# Design review: a minibinder for a Shewanella acetyltransferase

The target is a GCN5-related N-acetyltransferase from Shewanella. All structures and outcomes here are computed rather than measured.

Target sequence: MPYARLTKKERIAVLLEEKGTAEVAVESEVIAAVRLRPIGLYTLVTGMLIHPQHRGKGLGHTLMRGINNEMTDEYTFIFSLPHLVSFYQQHGFEKCQTPPNDIGQLFNRYHSEDKPLSLLAFKRKTVE

Starting design: QRRRLIGIARGRSPAFRELRRYYLRLVEAVQGPAVAALLAEAMERAEEGEEEGEEEEEEVERRLDTVEF

Modelled complex:
């Protein structure tokens, strides 16, 4: 599949906070956001940002819960900063040692000495 | 009276482009206008199917991950 057609499947999620009165909604402020990029048959959750003035308020959790229905078991990945691994593990992600080839090749481009990353895969909980 | 809502959109639709604009505003708040401009240009090139645009987008994106929830 040509890469140009893959951009038609990219998703963006934004968390907005509305400012205004009950009479007039004046403006929306973007306070958190994340991208879901198609990589071959897979999805990379990436570019997660929290507005600096709104950090420490659980917005990362709010955003992850808001995009949960976009996650596909064994088909969704994150390249996490080391100190954020436990955060993503609360949302169904686990460390992944044997990623699909397309994801592994991309990880090697993102991962660097200056920015070490952990590769995580979404594993939806199942009761057997 | 504050309200929070989440918008999700896919593809090259007007809805997606609106959310991309919000995303770029957030990039500006986090990393400054120069990085936001670079990402905006890379996203436009990638949307038009340019392979260089996707590579540029990946490089800028590597710099963006938040350090805090």
């Amino acid at each position: 599949m040509p890469y140009a057609r893959l951009t038609k499947k990219e998703r963006i999620a934004v968390l907005l906070e509305e400012k205004g009165t009950a009479e007039v909604a004046v403006e929306s402020e973007v306070i958190a956001a994340v991208r879901l990029r198609p990589i071959g048959l897979y999805t990379l959750v990436t570019g997660m940002l929290i507005h600096p003035q709104h950090r420490g308020k659980g917005l990362g959790h709010t955003l992850m819960r808001g995009i949960n229905n976009e996650m596909t078991d064994e088909y969704t990945f994150i390249f996490s900063l080391p100190h954020l691994v436990s955060f993503y593990q609360q949302h169904g992600f686990e460390k992944c040692q044997t990623p699909p080839n397309d994801i592994g090749q991309l990880f090697n481009r993102y991962h660097s000495e200056d920015k070490p990353l952990s590769l995580l895969a979404f594993k939806r909980k199942t009761v057997e | 009276q504050r309200r929070r809502l989440i918008g999700i959109a896919r593809g090259r639709s007007p809805a997606f482009r609106e959310l991309r604009r919000y995303y770029l505003r957030l990039v500006e708040a986090v990393q400054g206008p120069a990085v936001a401009a670079l990402l905006a240009e890379a996203m436009e090139r990638a949307e038009e199917g340019e392979e260089e645009g996707e590579e540029e987008e990946e490089e800028v994106e590597r710099r963006l991950d938040t350090v805090e929830f």

The 69-residue binder pairs its N-terminal strand with target residues 12 to 18. Its first helix lays Y22, Y23 and L26 across the target's sheet, its acidic third helix faces target R35 and R37, and its tail reaches target L84 and F87. Residues belong to the binder unless marked as the target's.

## The strand and tail

Step 1 is R10W/G11H/E68L. R10 lies against target R11, G11 pairs with target E10, and E68 touches target R55. The variant is inferior to the starting design by the score. L68 enters the hydrophobic pocket of target M48, I50, L84, F87 and Y88, while V67 loses its hydrogen bond to target H83. No single cause stands out.

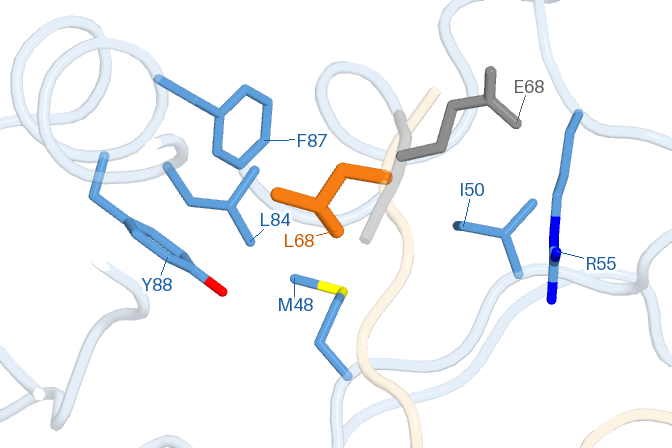
E68L near target M48, I50 and F87, with the old side chain gray, the new one orange and the target blue. Throughout, dashed lines are the polar contacts of just the one model drawn; the text follows the consensus of the predictions, so the two can differ.

Step 2, R10H/E54L/D65E, changes R10 beside target R11, the non-contacting E54, and D65 on target L81. The score is essentially unchanged. H10 and E65 only graze the target, so relieved repulsion may be offset by lost packing.

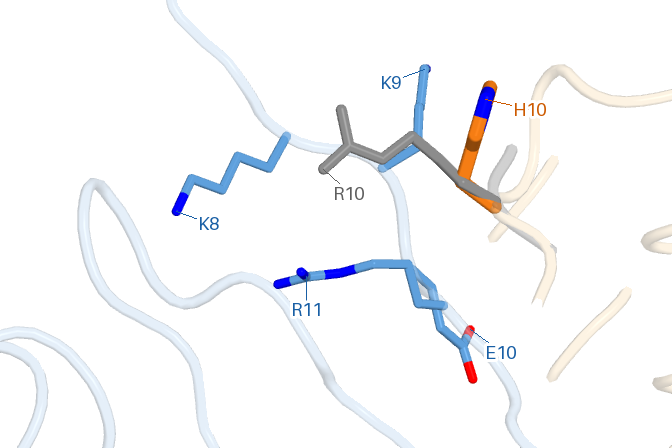
R10H beside target K9, E10 and R11.

In step 3, R4M/R20Y/Y22I, R4 starts salt-bridged to target E17, R20 on target I12, and Y22 on target L16 and V30. The result is inferior by the score. M4 moves to target L15, L63 and G66, and the strand pairing slips two residues, a plausible cost.

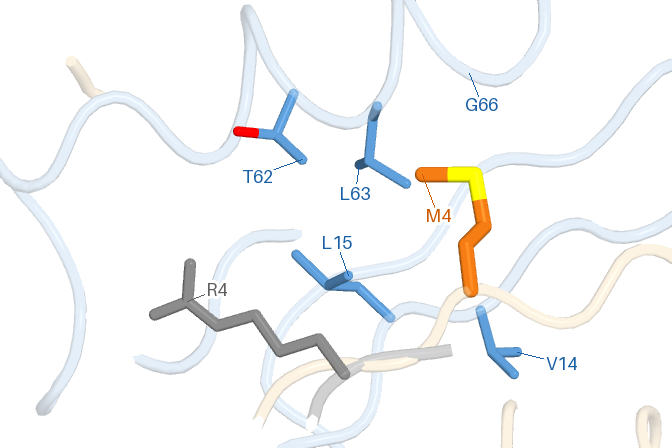
R4M near target L15, L63 and G66, with the old binder overlaid on the new pose.

## The acidic helix and flanking contacts

Step 4 is L5R/E57L/E61D. L5 touches target L16 and E18, E57 bridges to target R35 near target E10, and E61 bridges to target R35 and R37. This design is superior by the score and becomes the running best. R5 gains a salt bridge to target E18, D61 keeps both bridges, and L57 removes an acid near target E10. Better charge matching probably helps, though no mutation is isolated.

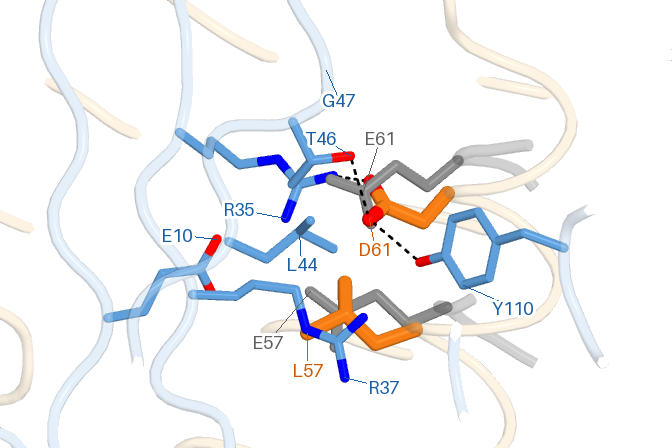
E61D and E57L near target E10, R35 and R37.

Step 5 tries G7S/F16Y/E68P. G7 pairs with target V14, F16 rests on target R11 and I12, and E68 skims target I50 and R55. It scores level with the running best. Y16 hydrogen-bonds to target E10, and P68 reaches target L84 and F87 as F69 leaves target M48 and I50, apparently an even trade.

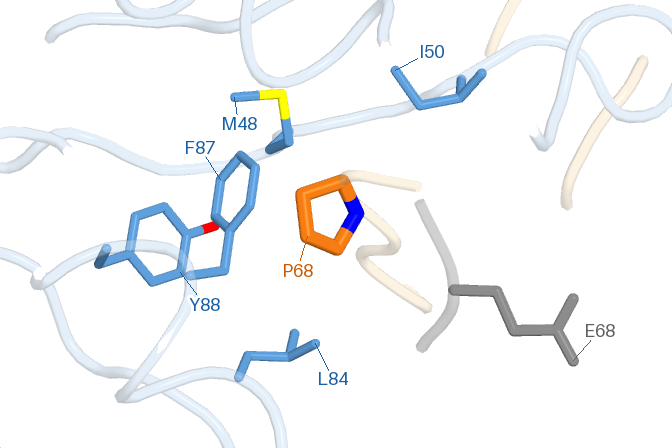
E68P near target L84 and F87, with the old binder overlaid on the new pose.

Step 6, F16Y/E56A/F69L, alters F16 again, the non-contacting E56, and F69 in the target's hydrophobic pocket. The score holds steady. L69 keeps the pocket contacts except target Y88, suggesting that an aliphatic side chain suffices.

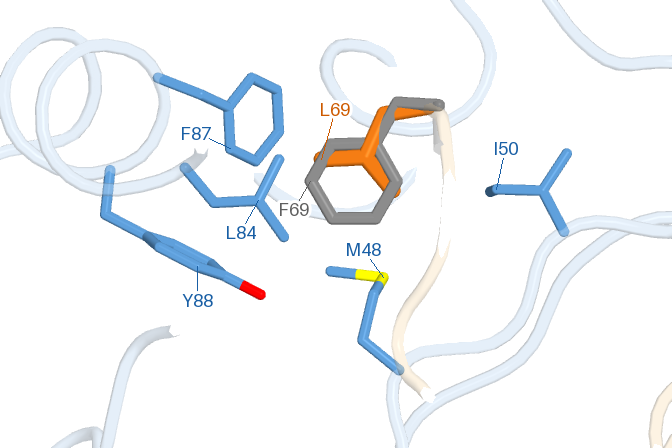
F69L among target M48, I50, L84, F87 and Y88.

## The strand beside the target's helix

Step 7 is Q1P/I6Y/L57S. I6 touches target G66, while Q1 brushes target E18 and L57 brushes target R35. It ties with the running best. Y6 spreads over target A13, L15 and I67, and S57 hydrogen-bonds to target R35, but R4 loses its bridge to target E17, perhaps cancelling the gains.

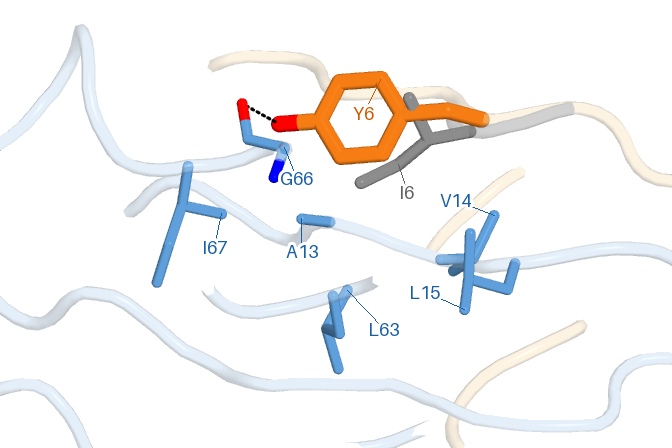
I6Y near target A13, L15, G66 and I67.

Step 8, I8R/A9L/Y22K, replaces I8 on target A13 and E70, A9 paired with target I12, and Y22 on target L16, S28 and V30. By the score it is inferior. R8 bridges to target E70, but K22 lacks contact with target L16, and G11 unpairs from target E10. Those losses may outweigh the bridge.

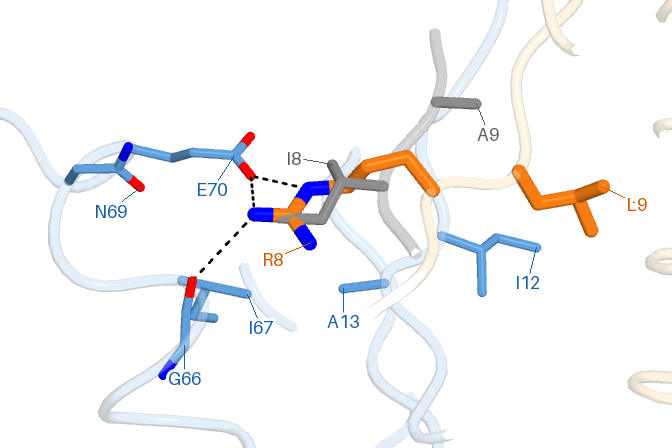
I8R and A9L near target I12, A13 and E70.

Step 9 makes I6L/D65A/T66L. I6 sits on target G66, D65 has only marginal contacts, and T66 touches target M48. The design is superior by the score and becomes the running best. L6 adds target L15, A65 meets target Y110, and L66 lies against target K115 and L117. Added nonpolar packing likely explains the combined gain.

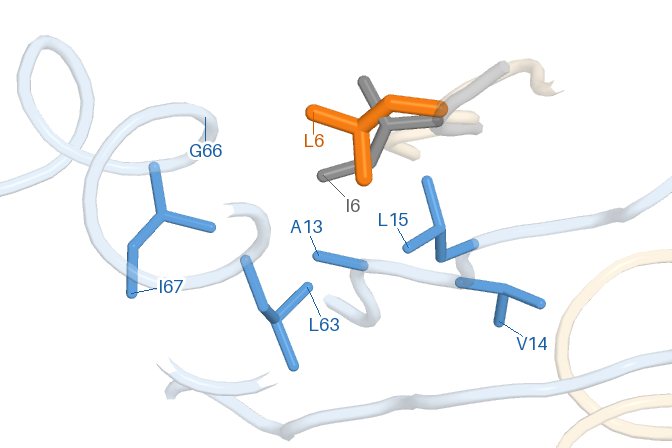
I6L near target L15, L63 and G66.

## The first helix and the target's sheet

Step 10 is S13T/F16Y/L19N. S13 has no lasting contact, F16 covers target E10 to I12, and L19 touches target V14. The score scarcely moves. Y16 hydrogen-bonds to target E10 and N19 to the backbone of target I12, possibly compensating for the added polarity.

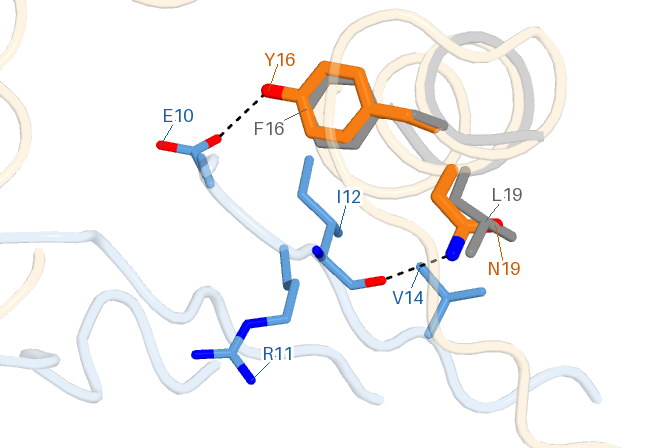
F16Y and L19N near target E10, I12 and V14.

In step 11, R5Y/L26F/R62W, R5 starts bridged to target E18, L26 among target V30, A32, A33, L49 and H51, and R62 on target Y110. The variant is far inferior by the score. F26 adds target I31 and I50, but Y23 loses its hydrogen bond to target R35 and binder V30 leaves target L49. The larger ring may unseat the helix, although the other mutations could contribute.

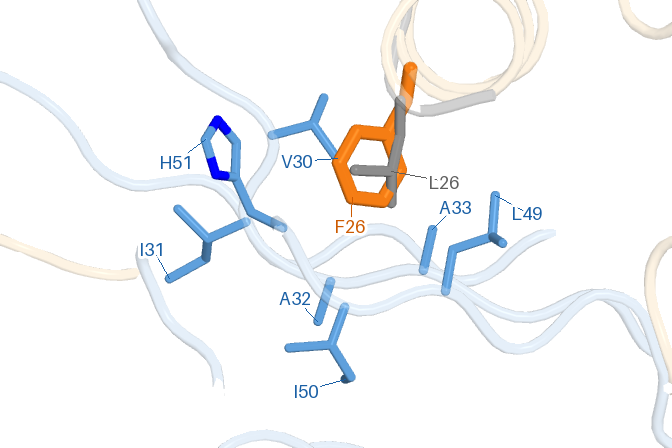
L26F among target V30, A32, L49 and H51.

Step 12, R5A/Y22R/E68D, changes the bridging R5, Y22 on target V14, L16, S28 and V30, and E68 on target L81 and H83. It scores comparably to the running best. A5 loses the bridge, R22 retains target L16, and D68 hydrogen-bonds to target H83. The bridge therefore seems dispensable here.

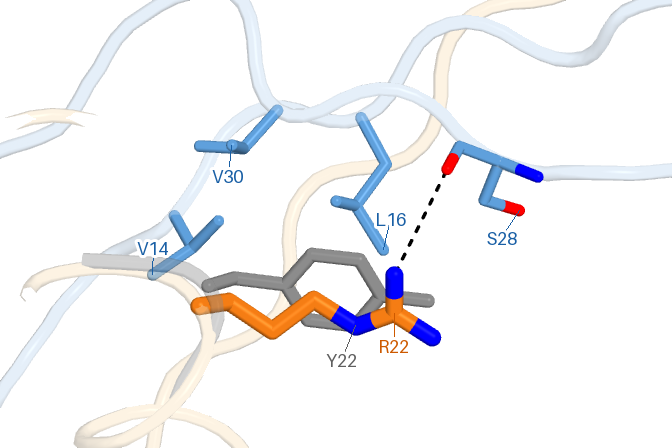
Y22R near target L16, S28 and V30.

## The hydrophobic pocket and chain ends

Step 13 is Q1H/R5L/F69I. Q1 grazes target E18, R5 bridges to it, and F69 fills the pocket. Little changes by the score. L5 still touches target E18, and I69 keeps the pocket except target Y88, again suggesting tolerance for aliphatic side chains.

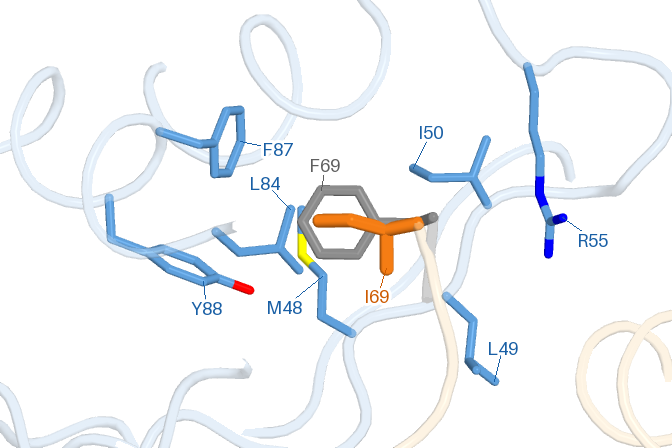
F69I among target M48, I50, L84 and F87.

Step 14, I8K/D61N/F69M, replaces I8 on target A13 and E70, D61 bridging target R35 and R37, and the pocket's F69. The outcome is another tie. M69 occupies the pocket, and N61 gives up both bridges but hydrogen-bonds to target R35. New bridges from K8 to target E70 and E58 to target R37 may compensate.

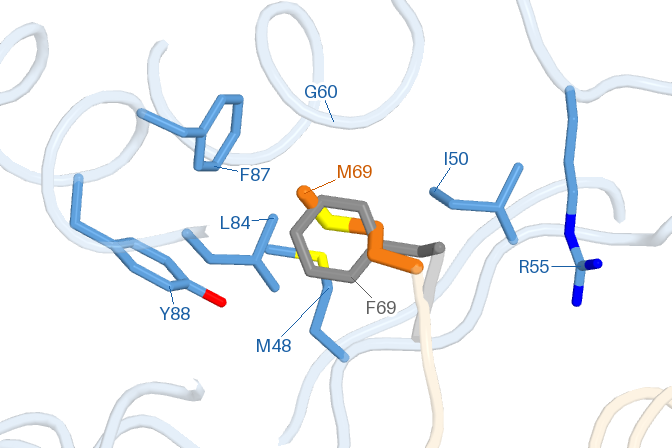
F69M among target M48, I50, L84 and F87.

Step 15 tries R2K/R3K/V27Y. R2 and R3 bridge to target E17 and E18 respectively, and V27 touches target L49. By the score, the result is inferior by a wide margin. K2 keeps its bridge and K3 does not. Y27 stays on target L49, but Y23 loses its hydrogen bond to target R35 and packing against target G47, so crowding is one possibility.

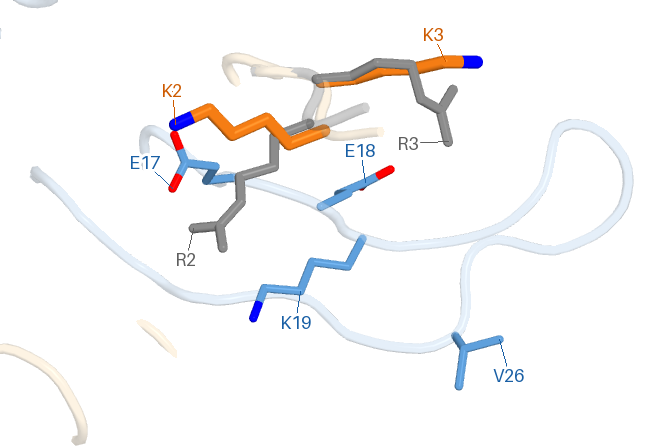
R2K and R3K near target E17, E18 and K19.

## The third helix and adjoining surfaces

Step 16 is Y22S/L66D/E68F. Y22 covers the sheet around target L16, L66 touches target K115 and L117, and E68 touches target L81 and H83. The design proves inferior by the score. D66 bridges to target K115 but leaves target L117, S22 misses target L16, and F68 takes target M48 from F69. Lost nonpolar packing is the likely cost.

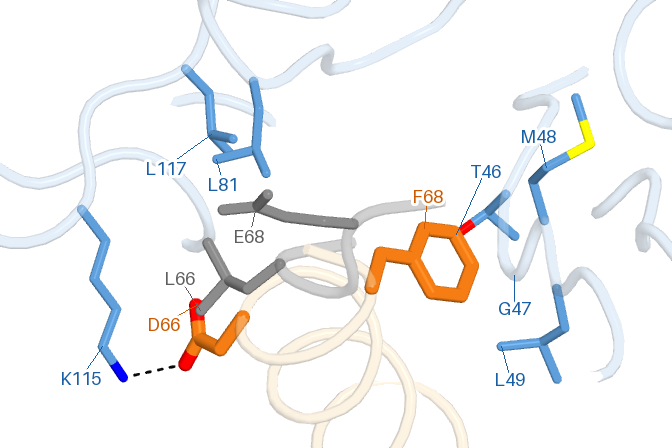
E68F and L66D near target M48, K115 and L117.

Step 17, A9T/F16T/D61E, changes A9 paired with target I12, F16 over target E10 to I12, and the doubly bridged D61. Its score is inferior. T9 adds a hydrogen bond to target I12, but T16 loses steady contact, and E61 approaches target E10 while bridging only to target R37. Either of the latter changes could be responsible.

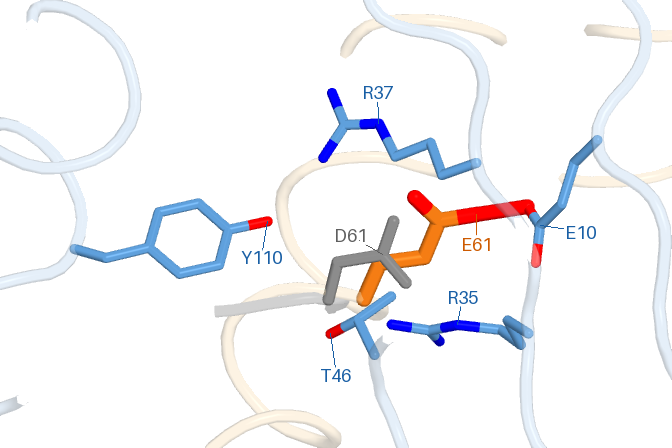
D61E near target E10, R35 and R37.

Step 18 makes R5Y/A65Y/F69Q, with R5 initially bridged to target E18, A65 on target Y110 and F69 in the pocket. It is inferior by the score. Y5 hydrogen-bonds to target E18 and Y65 to target T46 and F79, but Q69 leaves the pocket, which probably disfavors a polar amide.

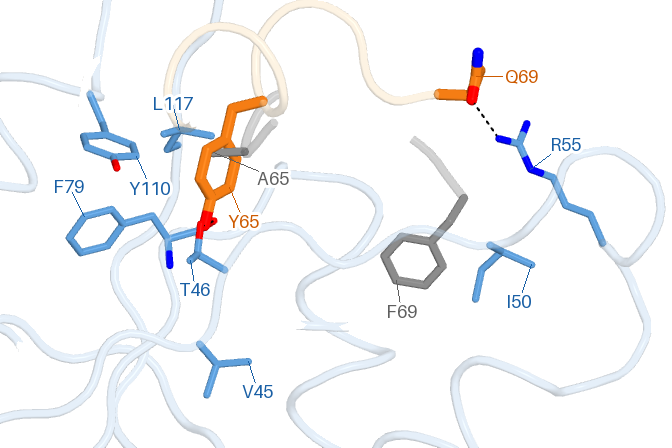
A65Y and F69Q near target T46, I50, F79 and Y110.

## The whole interface

The overall best is the design from step 9, carrying L5R/I6L/E57L/E61D/D65A/T66L. It is superior to the start by the score, and its interface is predicted with confidence.

Final design: QRRRRLGIARGRSPAFRELRRYYLRLVEAVQGPAVAALLAEAMERAEEGEEEGEEELEEVDRRLALVEF

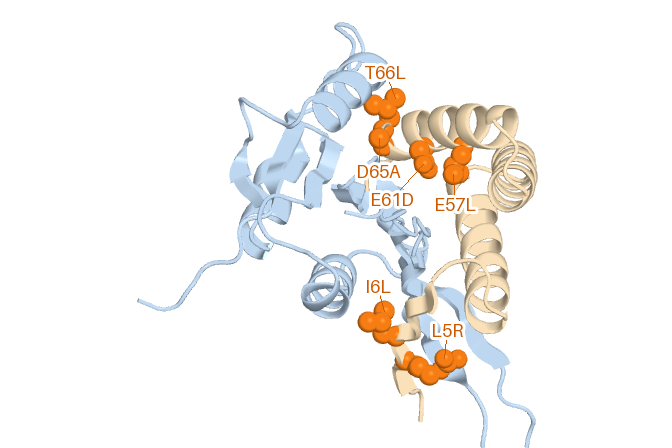
The final complex, with the target pale blue, the binder pale orange and the mutated side chains as orange spheres.

Because mutations came in groups, preferences at single positions are inferences. The predictions favor a strand paired in register with target I12 to E18, with arginines near target E17 and E18 and leucine at position 6. On the first helix they favor an aromatic residue at 16, Y23 seated by target R35 and G47, and a side chain at 22 that reaches target L16. On the third helix they favor a short acid or amide at 61, a neutral residue at 57, alanine at 65 and leucine at 66. Position 69 suits a hydrophobic residue, whether F, L, I or M.

The predictions argue against shrinking 16 or 22 and against a polar residue at 69. Aromatics at 26 or 27 deserve the most caution, since they accompany the largest setbacks.